Editing a nanobody against the damage-inducible protein CinA

The starting design was a 115-residue nanobody that sat on a mostly helical face of CinA, a damage-inducible protein from Alphaproteobacteria. All structures and effects on binding were computed, and none was measured. Residues are numbered sequentially along each chain, not by an antibody scheme.

Target: MNFDKKTYTLASDIIKISSRIGHRIIVAESCTGGLISAALTEVSGAGKVIEGGFFVYSNEMKFKQLGISEDLYMEYGSVSKEMAYQMAHGALENSNANIALGVTGIAGPTGGTPEKPVGLVHICALQKNGDKFEMKYIFRGEDRSGIRMKTVGEALTILKQIIDKNQYA

Starting design: QVQLQESGGGLVQAGGSLRLSCAASGSVSSLYRLTWYRQAPGKQREWVATMLLGDYELYASSVEGRFTLSRDNAKNTVYLQMNSLKPEDTAVYYCNLSRRGKQYWGQGTQVTVSS

Co-folded model of the target and the binder:
Amino acid sequence: MNFDKKTYTLASDIIKISSRIGHRIIVAESCTGGLISAALTEVSGAGKVIEGGFFVYSNEMKFKQLGISEDLYMEYGSVSKEMAYQMAHGALENSNANIALGVTGIAGPTGGTPEKPVGLVHICALQKNGDKFEMKYIFRGEDRSGIRMKTVGEALTILKQIIDKNQYA
Amino acid sequence: QVQLQESGGGLVQAGGSLRLSCAASGSVSSLYRLTWYRQAPGKQREWVATMLLGDYELYASSVEGRFTLSRDNAKNTVYLQMNSLKPEDTAVYYCNLSRRGKQYWGQGTQVTVSS
């Protein structure tokens, strides 16, 4: 059992509302390893909503699968708001989704620096109309699994907020 | 199926300005990456700026604050406004459009900045 009740409830609401309004969702994941996609697809009926996903763990996979340029990687790094944005953009570009998430971060226990510590996560939600939502988190006091699972919760919270807004537009 | 044409290059004194254009023809959408690169003789190609969906603009540190991207969707054209030009900005400037693994390149436009 990998997902708590709050996470499942968020995912269920996202699937129900998105199915009703005809919006499809795609997720580009790095540090979460597919856990956001797994949480969404735990819900019965997800197939009407979930376009798919990209698990782009290596930088090369980000370049090949999402069209992110090496120049932009060299400028901003693999964990940055710019990388999360490019991941969401690439996911939209390579799908028929209405909404994409891009998620990148440092789950640890290694890989952090003073400037980009363990627990740093960037999330971008990008819609086809150009509307975006960007968040930066630093999940302190968490182990690797805790950082990944908190990221899942925040990603679903962002999606829920967007879908709530879209259903009344 | 997409063709790109750069224009607006020329000779300008240091401190001056130029506006480059990258006009796209064919079936275009706002979901692709439009990037300006430049290449001076004897040097490697250098990333200058990228425009993404939603007018999201990224700039190389060497040009940030001096160069500005803009877009005219009716003309399928992206502009690079270059202000406060320096001799080190001298290069051939290329626009590149990338989508779904396909890349399209223009022929380039020369920018020369005299001291």

In the binder's CDR1, L31 lay against target L92, while R33 formed a salt bridge with target E93 and hydrogen bonds to the backbone of L66 and G67. In CDR2, L52 rested on target Y85 and H89. Binder L53 hydrogen-bonded to both through its backbone and packed against L126, K128 and G130. Binder Y56 contacted target Y85 and K132, and binder W47, T50 and L58 covered a patch around target L72. In CDR3, R99 and R100 met target E93. Each mutant was made from, and compared with, the incumbent, the best design up to that point.

The edit G to L at position 101, in CDR3, was predicted to be beneficial. Glycine had made no steady contact, whereas leucine brushed target residues K64 to G67, E93 and N94. Binder L31 also gained contact with target H89. The leucine may have covered exposed surface or stiffened the loop, although such light contacts leave the cause uncertain. This mutant became the incumbent.

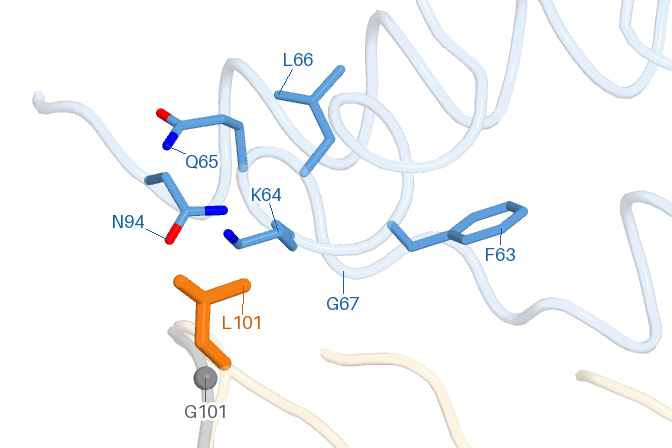
G to L at position 101 near target F63 to G67 and N94, with the old side chain in gray, the new one in orange and target residues in blue. Throughout, dashed lines are the polar contacts of just the one model drawn; a bond that most other predictions lack is treated as absent in the text.

Y to L at position 32 and R to N at position 33 together lowered predicted affinity sharply. Position 32 touched the target only lightly with either side chain. Binder N33 rested on target H89 but lacked the arginine's salt bridge to E93 and its hydrogen bonds to the target backbone. Binder L31 also lost its packing on H89, L92 and E93. CDR1 appeared to have loosened, though neither edit could be blamed individually, and both were discarded.

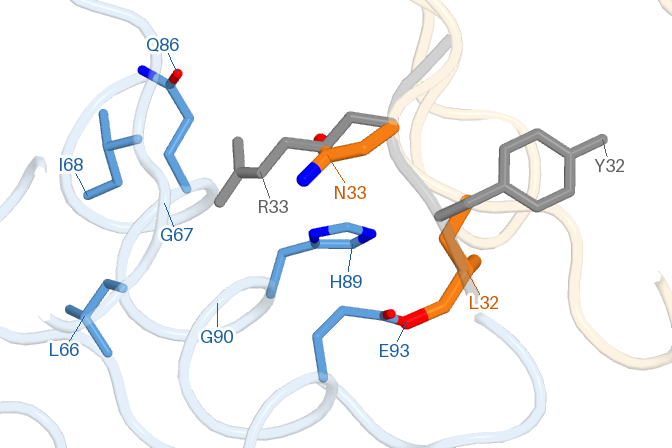
Y to L at position 32 and R to N at position 33, with target L66 to I68, Q86, H89 and E93.

A mutant combining L to V at position 31 with R to T at position 33 was predicted to bind better. Binder V31 retained packing on target L92 and E93. T33 gave up the arginine's contacts but hydrogen-bonded to target H89 and E93. New hydrogen bonds also joined the binder's Y32 backbone to H89, and binder R100 to the target's S95 backbone. The smaller side chains may have let CDR1 settle against the helix. Both edits were carried forward, with their separate contributions unresolved.

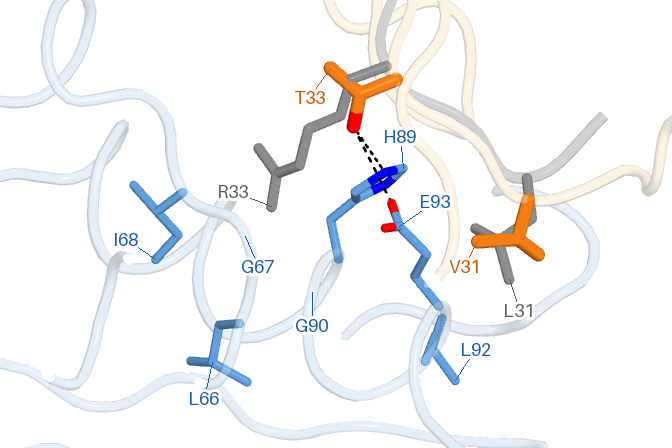
L to V at position 31 and R to T at position 33, with target L66 to I68, H89, L92 and E93.

Predicted affinity decreased greatly with T to R at position 33 and Y to R at position 56. Binder R33 recovered the salt bridge to target E93 at the expense of the hydrogen bond to H89. Binder R56 stayed on target Y85 and paired with E134, but brought its positive charge close to K132. Repulsion there or the change in CDR1 could have outweighed the two salt bridges. The incumbent was retained.

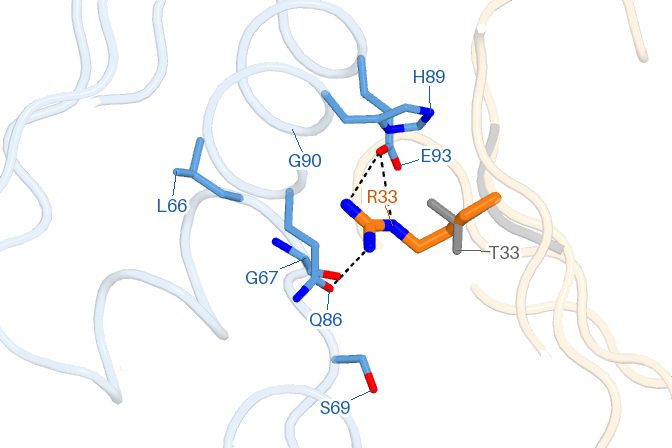
T to R at position 33, with target L66, G67, Q86, H89 and E93.

L to T at position 53, in CDR2, was predicted to be strongly deleterious. Threonine kept the backbone hydrogen bonds to target Y85 and H89 and added another bond to H89, but it lost the leucine's packing on L126 and K128. Binder Y32 and T33 also lost their hydrogen bonds to H89. A short polar side chain probably could not replace the nonpolar contact with the target strand, and leucine was kept.

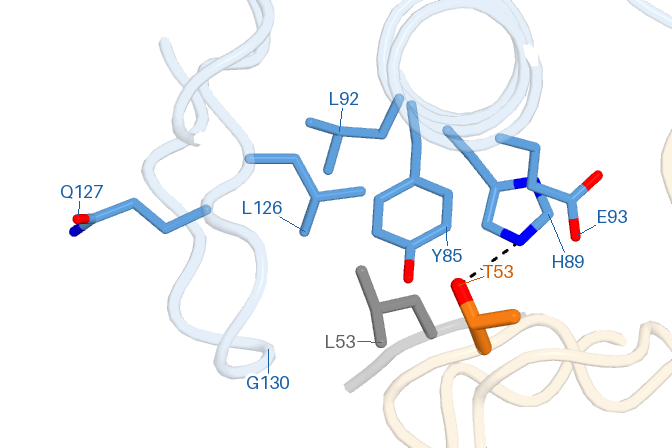
L to T at position 53, with target Y85, H89, L92 and L126.

With L to F at position 101, predicted affinity was much lower. Phenylalanine packed against target K64 to G67 and N94, which leucine had only grazed. The added contact did not explain the outcome, although a rigid ring may have been harder to accommodate beside this largely polar surface. The edit was dropped.

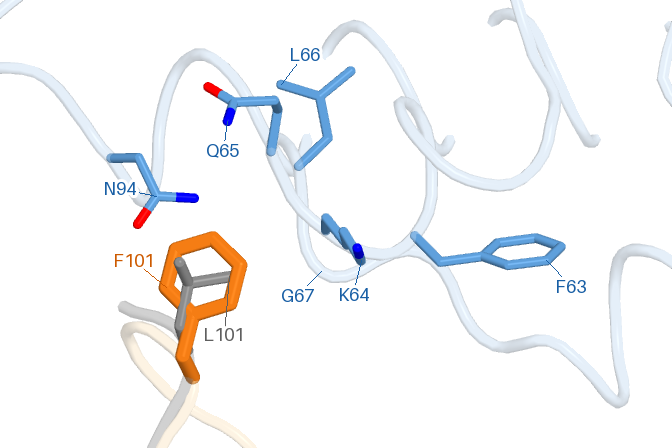
L to F at position 101, with target F63 to G67 and N94.

Changing R to F at position 100, also in CDR3, was expected to hurt considerably. Arginine had hydrogen-bonded to target E93 through its own backbone, and also to the backbone of E93 and S95. Phenylalanine made none of these bonds and simply lay against N94. Its ring has no donor for the target's backbone carbonyls, which plausibly accounted for the loss. Arginine remained.

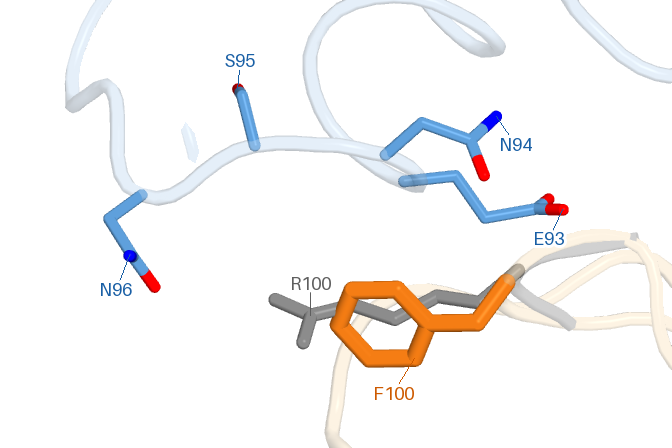
R to F at position 100, with target E93 to N96.

The mutant with Y to I at position 56 was predicted to bind far worse. Tyrosine had packed on target Y85, but the isoleucine mutant could not be placed on the target reliably, so its contacts were unknown. A branched aliphatic side chain may have been a poor substitute for contact between two rings. The incumbent stood.

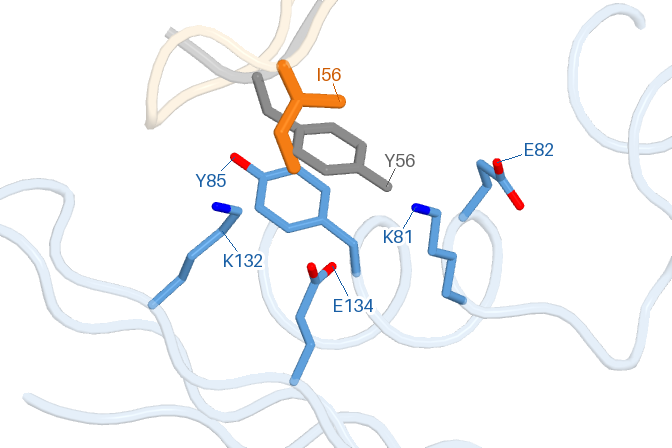
Y to I at position 56, with target E82, Y85, K132 and E134.

L to F at position 53 produced a large decrease in predicted affinity. The ring packed on target H89, K128 and G130, but lost contact with L126 and the backbone hydrogen bond to H89. As with threonine, the bonds from binder Y32 and T33 to H89 disappeared. This suggested that the site depended on leucine's shape as well as its nonpolar character, and the edit was not kept.

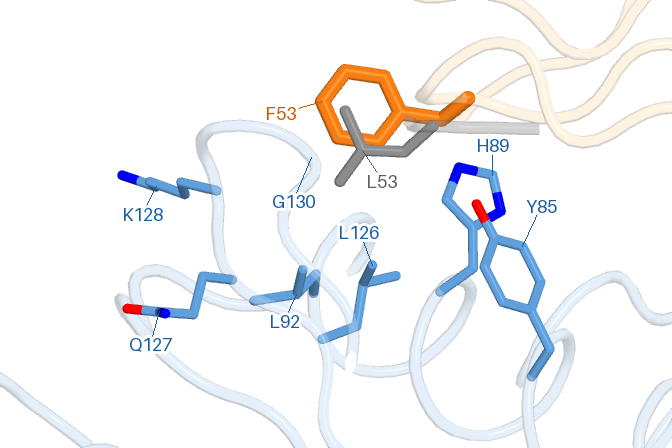
L to F at position 53, with target Y85, H89, L126, K128 and G130.

Predicted affinity was also far lower for R to Y at position 100. Like phenylalanine, tyrosine rested on target N94 and lost the hydrogen bonds to E93 and S95. Its hydroxyl, presumably held in the wrong place by the ring, formed no replacement, and new packing of binder R99 on E93 did not compensate. The incumbent was unchanged.

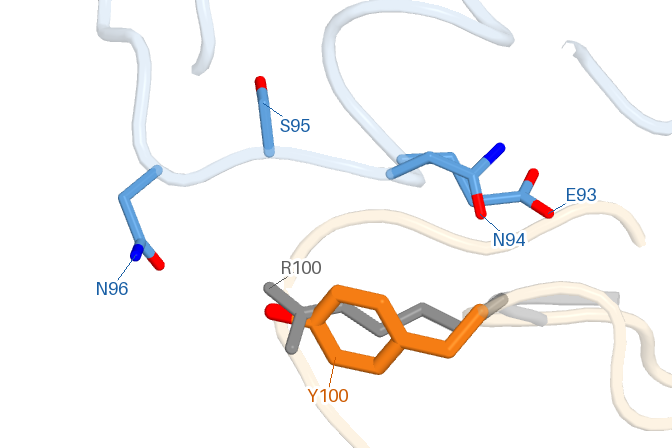
R to Y at position 100, with target E93 to N96.

The paired CDR2 edits L to F at position 52 and Y to F at position 56 were expected to hurt. Binder F52 kept the leucine's contacts with target Y85, Q86 and H89 and also reached L72, while F56 packed on Y85 and K132. However, binder T33 lost its hydrogen bond to H89. Extra bulk beside that histidine may have disturbed it, but the two edits were not separated. Neither was adopted.

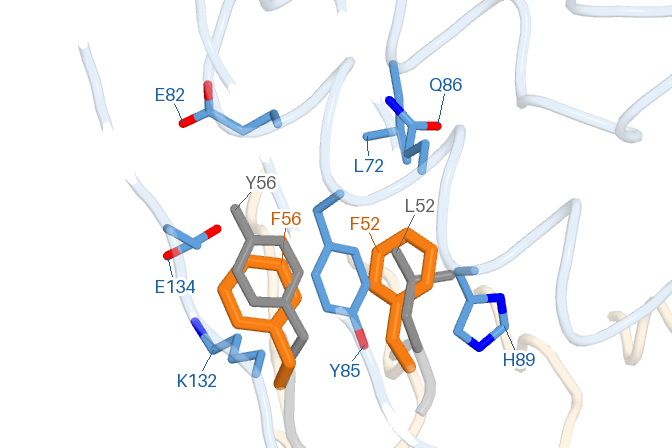
L to F at position 52 and Y to F at position 56, with target L72, Y85, Q86, H89 and K132.

For G to Y at position 54, the prediction was much worse binding. Glycine had scarcely touched the target, whereas tyrosine packed on L126 and K128 to G130 and hydrogen-bonded to the K128 backbone. Meanwhile, binder L53 lost contact with L126, and Y32 and T33 lost their bonds to H89. The ring seemed to gain its contacts by displacing more useful ones, so glycine stayed.

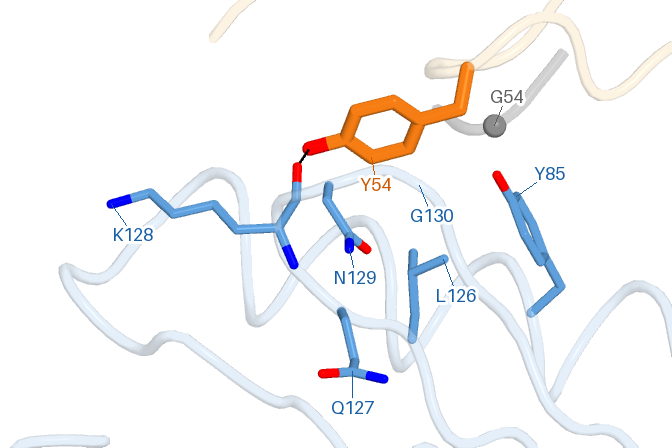
G to Y at position 54, with target Y85 and L126 to G130.

Predicted affinity increased with S to Q at position 98, in CDR3. Serine had only grazed target E93. The longer glutamine reached G67, packing against it and hydrogen-bonding to its backbone, and binder V31 gained contact with target K128. A target glycine leaves its backbone accessible, which probably suited the amide. This mutant became the incumbent.

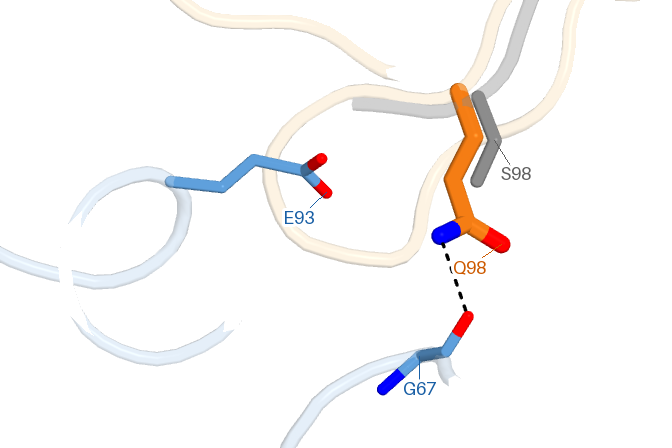
S to Q at position 98, with target G67 and E93.

R to H at position 100 was predicted to be roughly neutral. In the incumbent, arginine hydrogen-bonded to target E93, S95 and N96, while histidine kept only a bond to the E93 backbone. Since phenylalanine and tyrosine had both lost that bond, it may have mattered more than arginine's charge or reach. With no clear gain, arginine was retained.

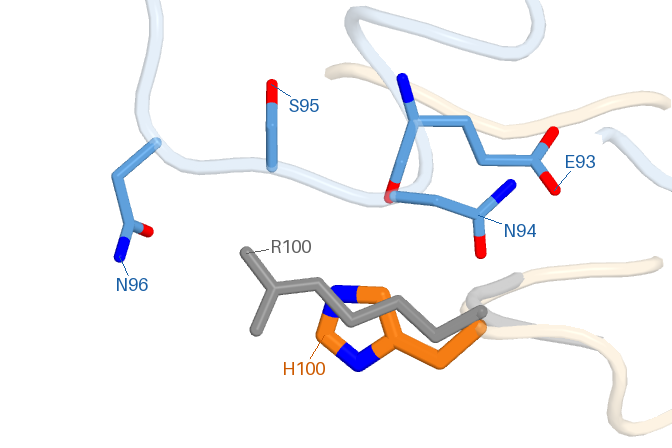
R to H at position 100, with target E93 to N96.

Combining L to P at position 52 with Y to F at position 56 was predicted to be highly deleterious. Binder P52 kept contact with target Y85 and H89 but not Q86, and F56 packed on E82 and Y85. The backbones of binder Y32 and R100 lost their hydrogen bonds to H89 and E93, respectively. Proline may have distorted CDR2, although its effect was not isolated. Both edits were discarded.

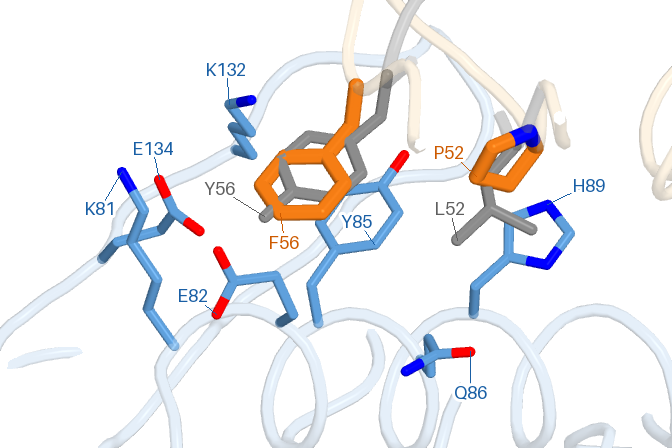
L to P at position 52 and Y to F at position 56, with target E82, Y85, Q86 and H89.

The mutant carrying T to V at position 33 was predicted to bind worse. Valine resembles threonine in shape but lacks its hydroxyl, and the hydrogen bonds to target H89 and E93 gave way to faint contact. Binder V31 also came away from target L92 and K128. This single edit pointed to the hydroxyl as an anchor for CDR1, and threonine was kept.

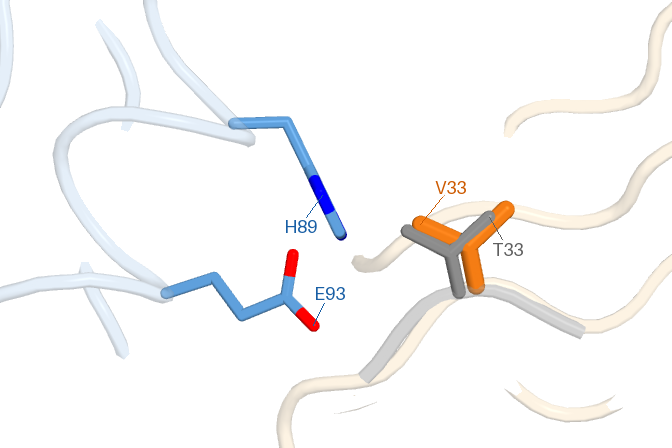
T to V at position 33, with target H89 and E93.

L to Y at position 53 with Y to F at position 56 gave a much lower predicted affinity. Binder Y53 kept its backbone hydrogen bonds and added a bond to the target's K128 backbone, but no longer packed on L126. Binder F56 lay against target E82 and Y85, while T33 lost its bond to H89. The pattern resembled the other replacements of L53, though a contribution from F56 could not be excluded. Neither edit was retained.

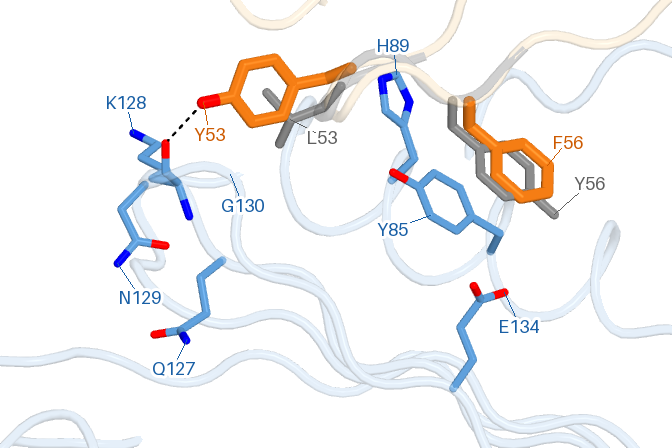
L to Y at position 53 and Y to F at position 56, with target Y85, H89, K128 and G130.

The best design overall carried four edits: L to V at position 31, R to T at position 33, S to Q at position 98 and G to L at position 101. It was predicted to bind far better than the starting design, and its interface was modelled with confidence.

Final design: QVQLQESGGGLVQAGGSLRLSCAASGSVSSVYTLTWYRQAPGKQREWVATMLLGDYELYASSVEGRFTLSRDNAKNTVYLQMNSLKPEDTAVYYCNLQRRLKQYWGQGTQVTVSS

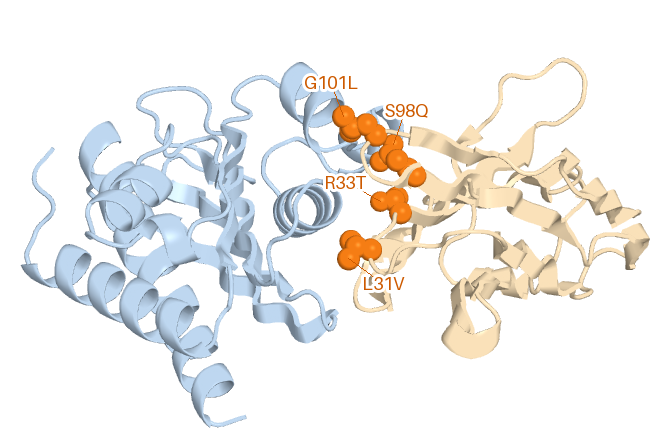
The whole final complex, with the target in pale blue, the binder in pale orange and the side chains that differ from the start as orange spheres.

Overall, the predictions favored a binder anchored on target Y85, H89 and E93. In CDR1, they favored threonine at position 33, whose hydroxyl could bond to H89 and E93, alongside valine at 31 and the backbone bond from Y32. In CDR2, they favored leucine at 53 against target L126, glycine at 54, and leucine at 52 and tyrosine at 56 against target Y85. Binder W47, T50 and L58 covered the target's L72 patch but were not varied. CDR3 did best with glutamine at 98 to reach target G67, arginine or histidine at 100 to bond to the E93 backbone, and leucine at 101. The predictions argued against aromatic side chains at 53, 54 and 101, phenylalanine or tyrosine at 100, threonine at 53, isoleucine at 56 and valine at 33. Extra packing or salt bridges did not raise predicted affinity when they came at the expense of the hydrogen bonds to target H89.